Designing a minibinder for a bacterial MEKHLA domain-containing protein

The target is a MEKHLA domain-containing protein from bacteria.

Target sequence: MVLKMEGPPFPTVAACLLDSYARRVGRELLHRSGDPLDDAQRLLAYEAIVLSHDAGVDPHFVYANSAAASLWRMSIEDMIGMASQLSAPSNARDDRARMLSDASRDGVLAGYNGERVASDGTRFWIMDATLWTVDGYSSGPGQAVVFSRWEPIDDV

Starting binder sequence: QKRYDNFPALMQRSVQLEVQFVKNSGSEEAKEILVEVLKSLAKAAGESEAFRKLYEYYLSLAESNGLEDVLERLQ

Predicted complex (target, then binder):
């Protein structure tokens, strides 16, 4: 059996993400088995990018699945604890802040498009992203995002 | 304590952050989820030394962080 049988990271956070998505969006993000370790492994391996950050004036990532880590060209370990605004270039941070404000106000925001930057400086445009509020984080409600589409931005 | 040195760093940090998340949340929902995670780990621990070490690390951190109500629900 492969390394995955030793347990996925962050199974409690993963369950909170899946529960809050179902509550806020009104449908399951993915099919759940009912076993929290298996469902956390399903979210870790899910084909769409999933990220979540805690609350506060300077939120930090508390969850990233494998697809997110691949897109940002970081290990999950390095993403967890990173200031979430660093996922966007400085010129896109005001737009991102407006997005987060809208998502927080409504509990959910669908159809978001915006510019992001990977750890190596590669810029890309995320498309049709859904954000939802995650209850239960230590500093208050957090936020999560899921998306399946992005395109590189070639500016040099 | 020494067996924790062999965990991948991500898993060690995962347990630390998970226990801290539940402790600081105060939410019964988060506690119930952690109880179910621990029950699933306890079953896996019977079949794998890696899961046994992970389970024991979770229990150690839950105890040191005052989550006695979570631990009592494991029976």
């Amino acid at each position: 059996m492969v390394l995955k049988m030793e347990g996925p990271p962050f199974p409690t956070v993963a369950a909170c993400l899946l529960d809050s998505y179902a509550r806020r969006v009104g449908r399951e993000l993915l099919h759940r088995s009912g076993d929290p370790l298996d469902d956390a492994q399903r979210l870790l391996a899910y084909e769409a990018i999933v990220l979540s950050h805690d609350a506060g004036v300077d939120p930090h990532f508390v969850y990233a699945n494998s697809a997110a880590a691949s897109l940002w060209r970081m290990s999950i370990e390095d993403m967890i604890g990173m200031a979430s605004q660093l996922s966007a270039p400085s010129n896109a941070r005001d737009d991102r802040a407006r997005m987060l404000s809208d998502a927080s106000r409504d509990g959910v925001l669908a159809g978001y498009n915006g510019e992001r930057v990977a750890s190596d400086g590669t810029r890309f445009w995320i498309m049709d992203a859904t954000l939802w509020t995650v209850d239960g984080y230590s500093s208050g409600p957090g936020q999560a995002v899921v998306f399946s589409r992005w395109e590189p931005i070639d500016d040099v | 304590q020494k067996r924790y040195d062999n965990f991948p760093a991500l898993m060690q940090r995962s347990v630390q952050l998970e226990v801290q998340f539940v402790k600081n949340s105060g939410s019964e929902e988060a506690k119930e989820i952690l109880v179910e995670v621990l029950k699933s780990l306890a079953k896996a621990a019977g079949e794998s030394e890696a899961f046994r070490k992970l389970y024991e690390y979770y229990l150690s951190l839950a105890e040191s962080n005052g989550l006695e109500d979570v631990l009592e629900r494991l029976q």

All structures and binding outcomes here come from computer prediction, and none has been measured.

The first round introduces R13L, E18Y and L34H into the starting binder, producing a large loss in predicted binding. Before the swaps, binder R13 hydrogen-bonds to the backbone of target E77 and I80. Binder E18 bonds to the backbone of target T12 and V13 and to the T12 side chain, while L34 only grazes T12. Leucine cannot replace the arginine's bonds, and tyrosine lacks the glutamate's carboxylate. The variant has no reliable placement on the target, so its contacts are unknown. The starting binder remains the working design.

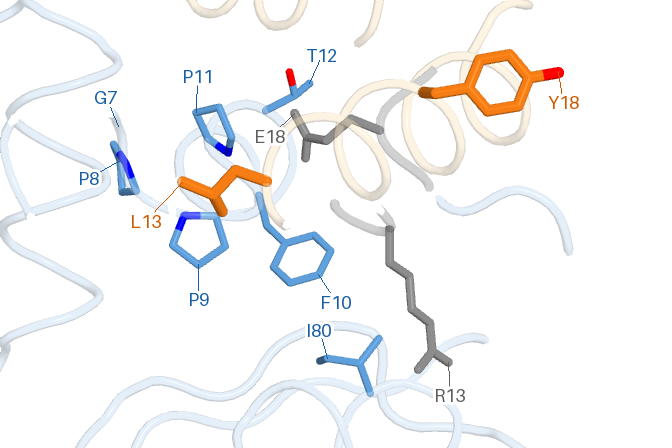
R13L and E18Y near target F10, T12 and I80, overlaid on the earlier pose, with old side chains gray, new ones orange and target residues blue. These views use one predicted model apiece and draw its polar contacts as dashes; a bond that most other predictions lack is treated as absent in the text.

Next come A9I, L10M and E18Q, which together read as a heavy loss for predicted binding. In the binder's first helix, A9 brushes target E77, and L10 rests against target P9, F10, I76 and E77. Glutamine keeps the size of E18 but removes its charge. That may matter because target T12 and V13 begin a helix, where exposed backbone NH groups welcome a negative partner. No dependable pose emerges to test this idea.

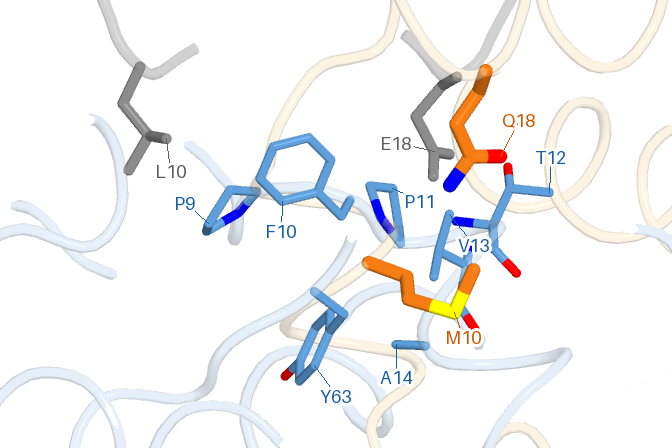
E18Q and L10M overlaid on the earlier pose, near target P9, F10, T12 and V13.

The binder bearing R13P, A50S and Y58L is expected to stick much less well than the working design. Binder A50 and Y58, in the third helix, have only glancing contact with target E6 and P11, respectively. Proline is the likeliest culprit, since it removes the bonds from position 13 and tends to break a helix, but this variant cannot be placed with confidence either.

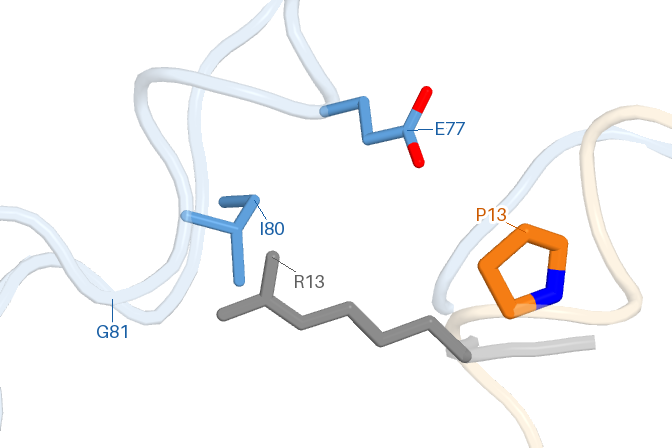
R13P overlaid on the earlier pose, beside target E77, I80 and G81.

Introduced together, A9Y, E18L and F21W bring a steep drop in modelled binding. Binder F21 lies against target T12, V13, C16, G136 and Y137, a site that tryptophan could overfill. Tyrosine adds bulk near target E77, and leucine at 18 offers no hydrogen bonds from its side chain. Without a settled pose, these possibilities cannot be separated.

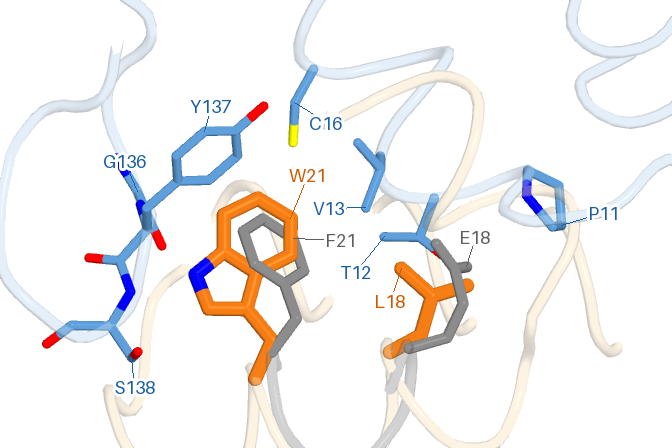
E18L and F21W overlaid on the earlier pose, with target T12, V13, C16 and Y137.

The swaps S14V, E18Y and I33L amount to a major predicted setback, again with no trustworthy pose. Binder S14 sits against target P9 and F10 and bonds to the F10 backbone, which takes a hydroxyl that valine lacks. Binder I33, in the second helix, lies on target T12, A15 and C16. Leucine there is a mild change, so the lost polar groups at 14 and 18 seem the more probable cause.

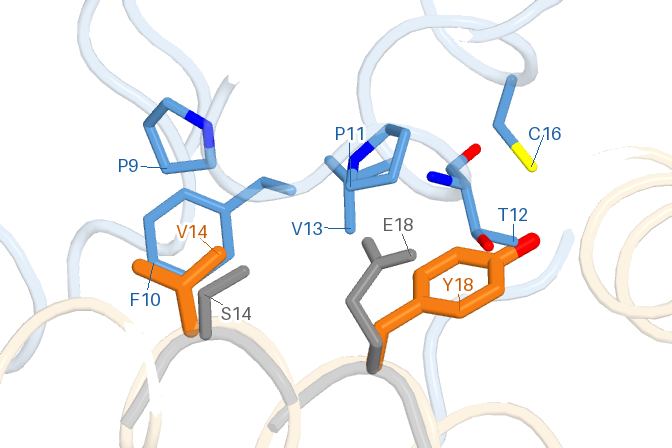
E18Y and S14V overlaid on the earlier pose, near target P9 through V13.

With M11I, E29D and A44R, the binder is predicted to hold the target better than the working design does. Binder A44 has no lasting contact, whereas R44 forms salt bridges with target D35 and D38 and lies along L37. Matching a positive charge to this acidic patch plausibly drives the gain. Binder D29 gives up the glutamate's salt bridge to target R23, but also escapes the like charge of target D19. Binder I11 keeps only target P9 from the G7 to P9 stretch that methionine covers, and binder S14 loses its backbone bond. All three swaps enter the working design.

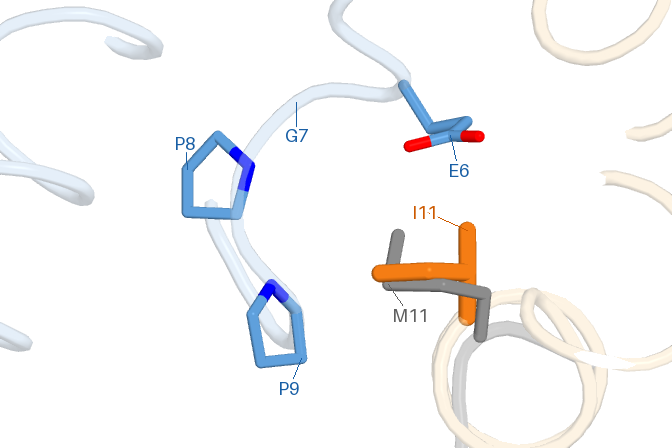
M11I beside target E6, G7, P8 and P9.

Adding L10G, S14D and R44L produces a large loss in computed binding. Glycine strips away the binder's packing on target P9, F10 and I76, leaving a faint touch on E77. Binder D14 keeps target F10 but loses P9, as does the unchanged I11. Binder L44 cannot pair with the target's aspartates and only skims L37. Both nonpolar packing and charge pairing suffer, and either could account for the drop.

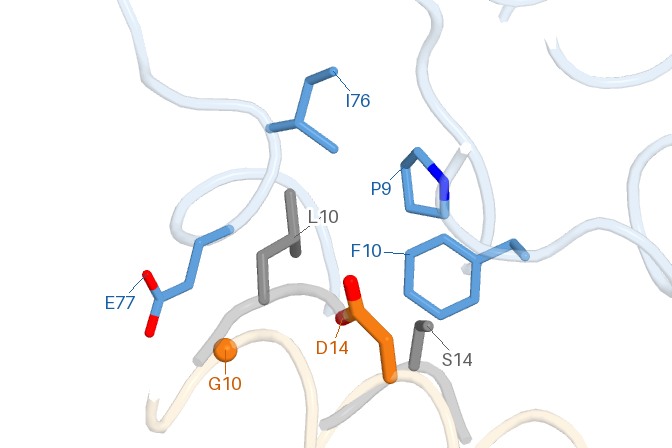
L10G and S14D with target P9, F10, I76 and E77.

The combination P8L, E18L and S27R comes out as a severe loss for predicted binding. Binder P8 and S27 are loop residues, the first resting on target E6 and the second just reaching target G136. No reliable pose is found. As in the earlier variant with E18L, a hydrocarbon replaces the group that bonds to target T12 and V13, which strengthens the suspicion that those bonds anchor the binder.

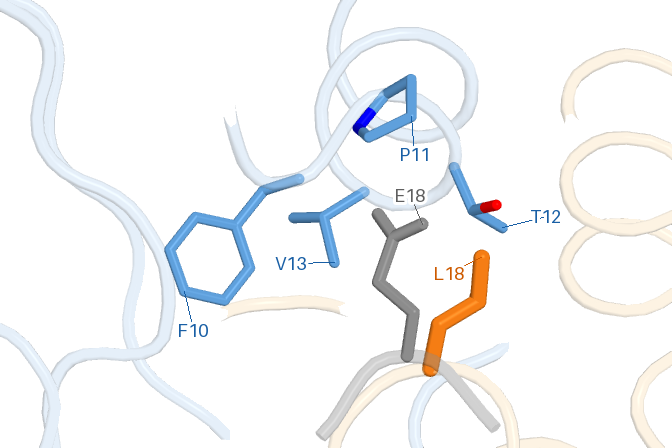
E18L overlaid on the earlier pose, near target F10, P11, T12 and V13.

The binder carrying Y4H, A50L and F51Y is expected to stick about as well as the working design. Binder position 4 makes no steady contact with either side chain. The larger L50 now leans on target E6, while Y51 keeps only G7 of the phenylalanine's contacts with target M5, E6 and G7. Packing along this target loop seems to shift without improving, and the swaps are not kept.

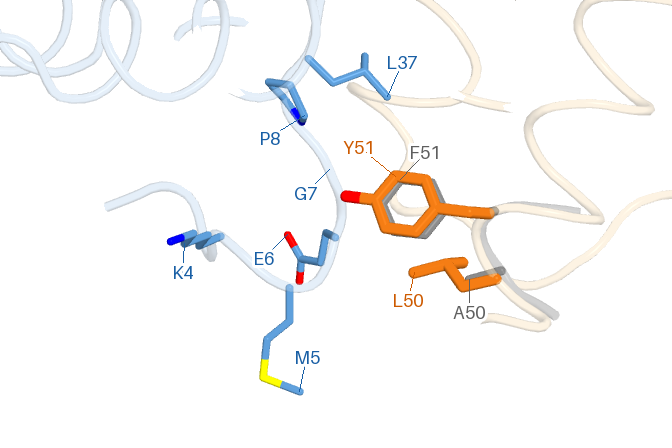
F51Y and A50L beside target K4 through P8.

Put into the working design, L17V, R44A and F51M cause a sharp fall in predicted binding. Binder V17 still meets target F10, as leucine does, and M51 retains target E6 and G7 but not M5. The clearest change is at binder position 44, where alanine gives up target D35, D38 and L37 entirely. This supports a role for the arginine, although the other swaps may contribute.

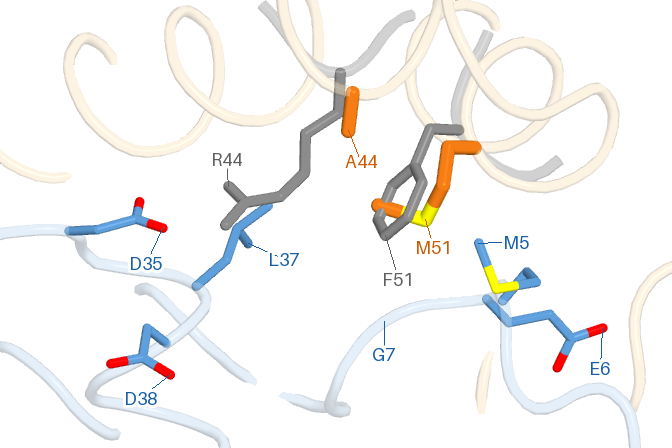
F51M and R44A with target M5, E6, G7, D35, L37 and D38.

Taken together, R13K, I33A and E36N are a gain for predicted binding. Binder R13 has no steady contact in the working design at this point, whereas K13 bonds to the backbone of target E77 and I80 and lies against I80. Binder A33 only brushes target T12, A15 and C16, where isoleucine packs, and position 36 grazes target P36 both before and after. Meanwhile binder D29 gains a salt bridge to target R23, at the price of approaching the like-charged D135. The smaller residue at 33 may let the helix settle differently, but no swap is tested alone. All three are carried forward.

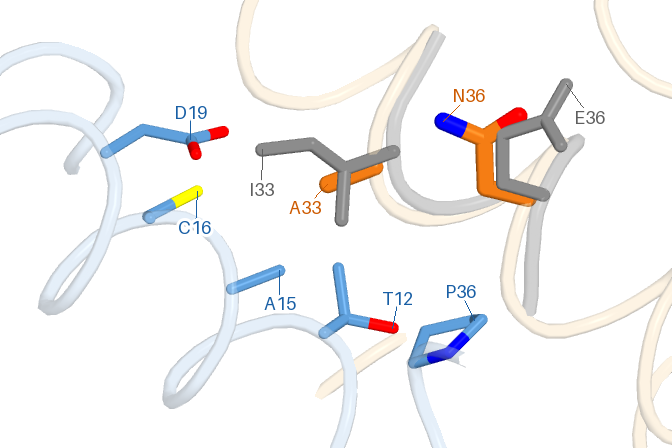
I33A and E36N near target T12, A15, C16, D19 and P36.

A binder with E18N, L34D and V37L is predicted to attach far more weakly than the working design, and it finds no convincing pose. Asparagine at 18 is both shorter than glutamate and uncharged. Aspartate at 34 puts a charge where leucine grazes target T12. Binder V37 fits against target P11, T12 and P36, where leucine might be too long. All three swaps thus disturb the surroundings of target T12.

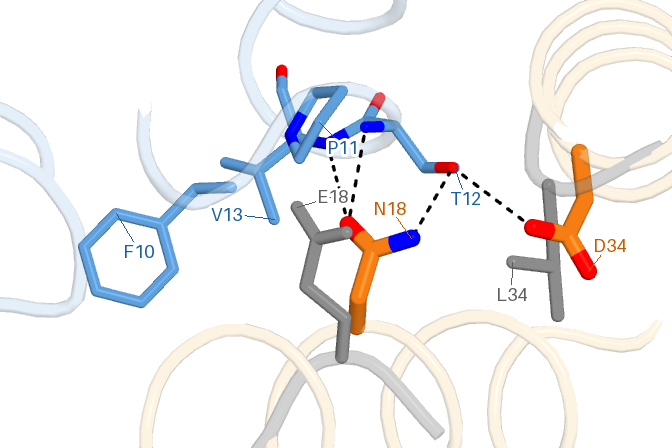
E18N and L34D overlaid on the earlier pose, near target F10 through V13.

Introducing N6R, A33E and F51M leads to a large loss in modelled binding. Binder R6 drops the asparagine's contact with target L3, and M51 only skims the loop that phenylalanine rests on. Binder E33 packs on target A15 but brings its charge close to target D19, and the salt bridge from binder D29 to target R23 disappears. Repulsion is a reasonable explanation, though F51M has now appeared in two much weaker variants and may share the blame.

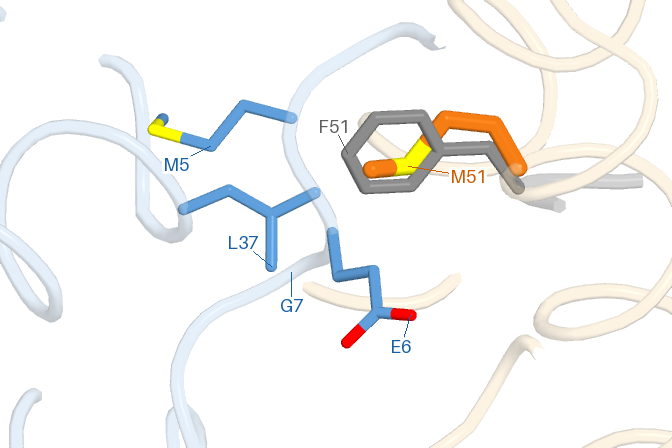
F51M beside target M5, E6, G7 and L37.

The swaps F7L, E18D and R44K count as a loss for predicted binding. Binder position 7 has no steady target contact before or after. Binder D18 preserves the hydrogen bonds to target T12 and V13 but no longer packs on V13, and K44 reaches target D35 and L37 but misses D38. Binder L10 also loses target I76, and I11 loses P9. Keeping both charges seems to preserve the pose, while the shorter side chains fit less fully.

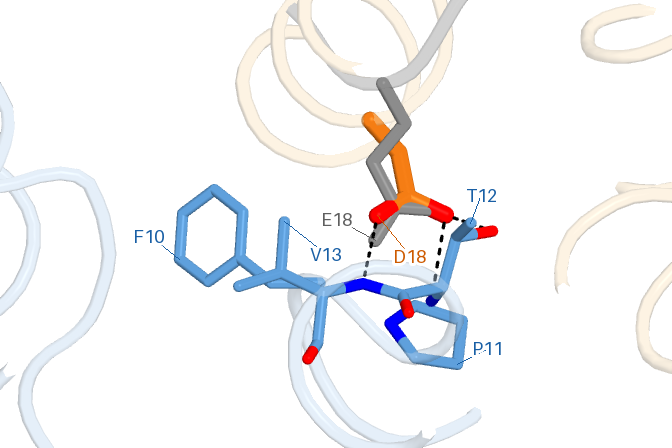
D18 from the E18D swap, beside target F10, P11, T12 and V13.

The binder bearing K13R, N24R and S25N is expected to stick less well than the working design. Binder R13 makes the same backbone bonds as lysine but packs on target E77 instead of I80. Binder S25 bonds to the backbone of target G136; after the swaps, R24 and N25 use their own backbones to bond to target S138. Binder S27 takes over the bond to G136, A33 settles on target T12, and F21 loses G136. With gains as well as losses, the contacts do not clearly explain the decline.

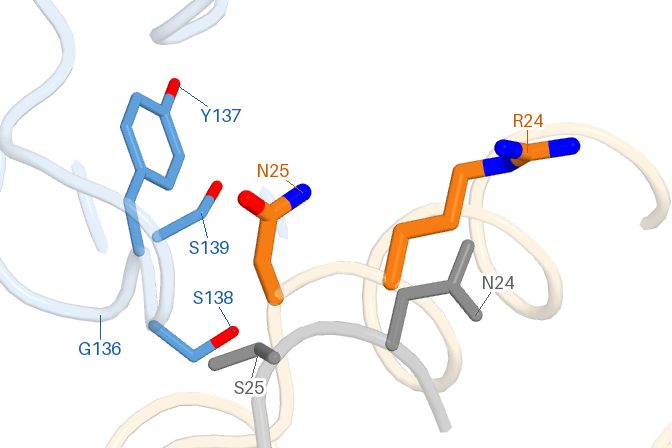
S25N and N24R beside target G136 through S139.

Introduced into the working design, F7M, K13W and E18L produce a deep loss in predicted binding, with no dependable pose. Binder F7 has no regular contact to lose. Tryptophan, however, replaces the amine that bonds to target E77 and I80 with a bulky ring, and leucine again removes the carboxylate facing target T12 and V13. Either change might dislodge the first helix.

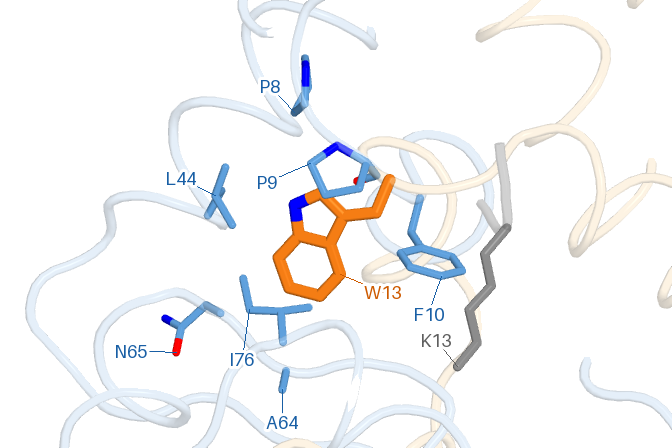
K13W overlaid on the earlier pose, near target P9, F10 and I76.

The set F7L, E18D and F51Y registers as a loss for computed binding. Binder L7 makes no steady contact. Binder D18 again keeps its hydrogen bonds, but sheds packing on target P11 and V13, while Y51 rests on target E6 and bonds to the G7 backbone. Binder I11 loses target P9, and K13 loses I80. Since F51Y has appeared without a net cost, the shorter acid may be shifting the helix, although F7L accompanies it both times.

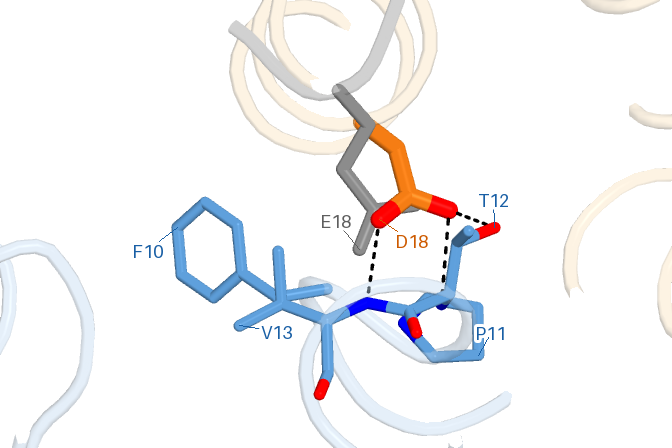
E18D with target F10, P11, T12 and V13.

With A50T, F51Y and Q75N, the binder is predicted to stick about as well as the working design. Binder T50 packs on target E6, which alanine only brushes. Binder Y51 trades packing on E6 for a hydrogen bond to the backbone of target K4, and keeps G7. Position 75, at the binder's end, has no steady contact either way. These exchanges appear to balance, and the working design stays unchanged.

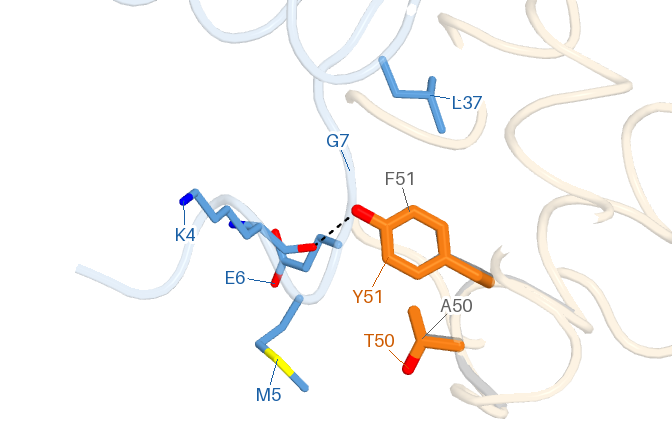
F51Y and A50T near target K4, M5, E6 and G7.

The best design overall carries M11I, R13K, E29D, I33A, E36N and A44R. It has a confidently modelled interface and is predicted to bind far better than the starting binder.

Final binder sequence: QKRYDNFPALIQKSVQLEVQFVKNSGSEDAKEALVNVLKSLAKRAGESEAFRKLYEYYLSLAESNGLEDVLERLQ

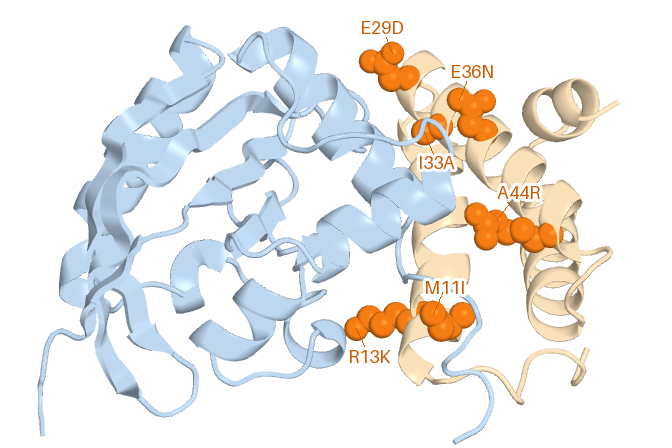
The whole final complex, with the target pale blue, the binder pale orange and the side chains that differ from the start as orange spheres.

For this target, the predictions favor a glutamate at binder position 18, facing the helix that starts around target T12 and V13. Every variant with an uncharged residue there loses its pose, while those with aspartate keep it but fare worse. They also favor arginine at 44, able to reach both target D35 and D38, and lysine at 13 for the backbone of target E77 and I80. These preferences are inferred from swaps made in groups.

Around these polar anchors, the favored binder lays L10, I11 and L17 against the target's P9 and F10 region, F21 against target V13, C16 and Y137, and V37 and L41 against target P36 and L37. Small hydroxyl side chains at binder positions 14, 25 and 40 supply hydrogen bonds, and D29 pairs with target R23. Position 33 can be small, and 51 accepts phenylalanine or tyrosine. The predictions argue against removing the charges at 18 and 44, placing an acid at 33 near target D19, or putting glycine at 10 or proline at 13 in the first helix.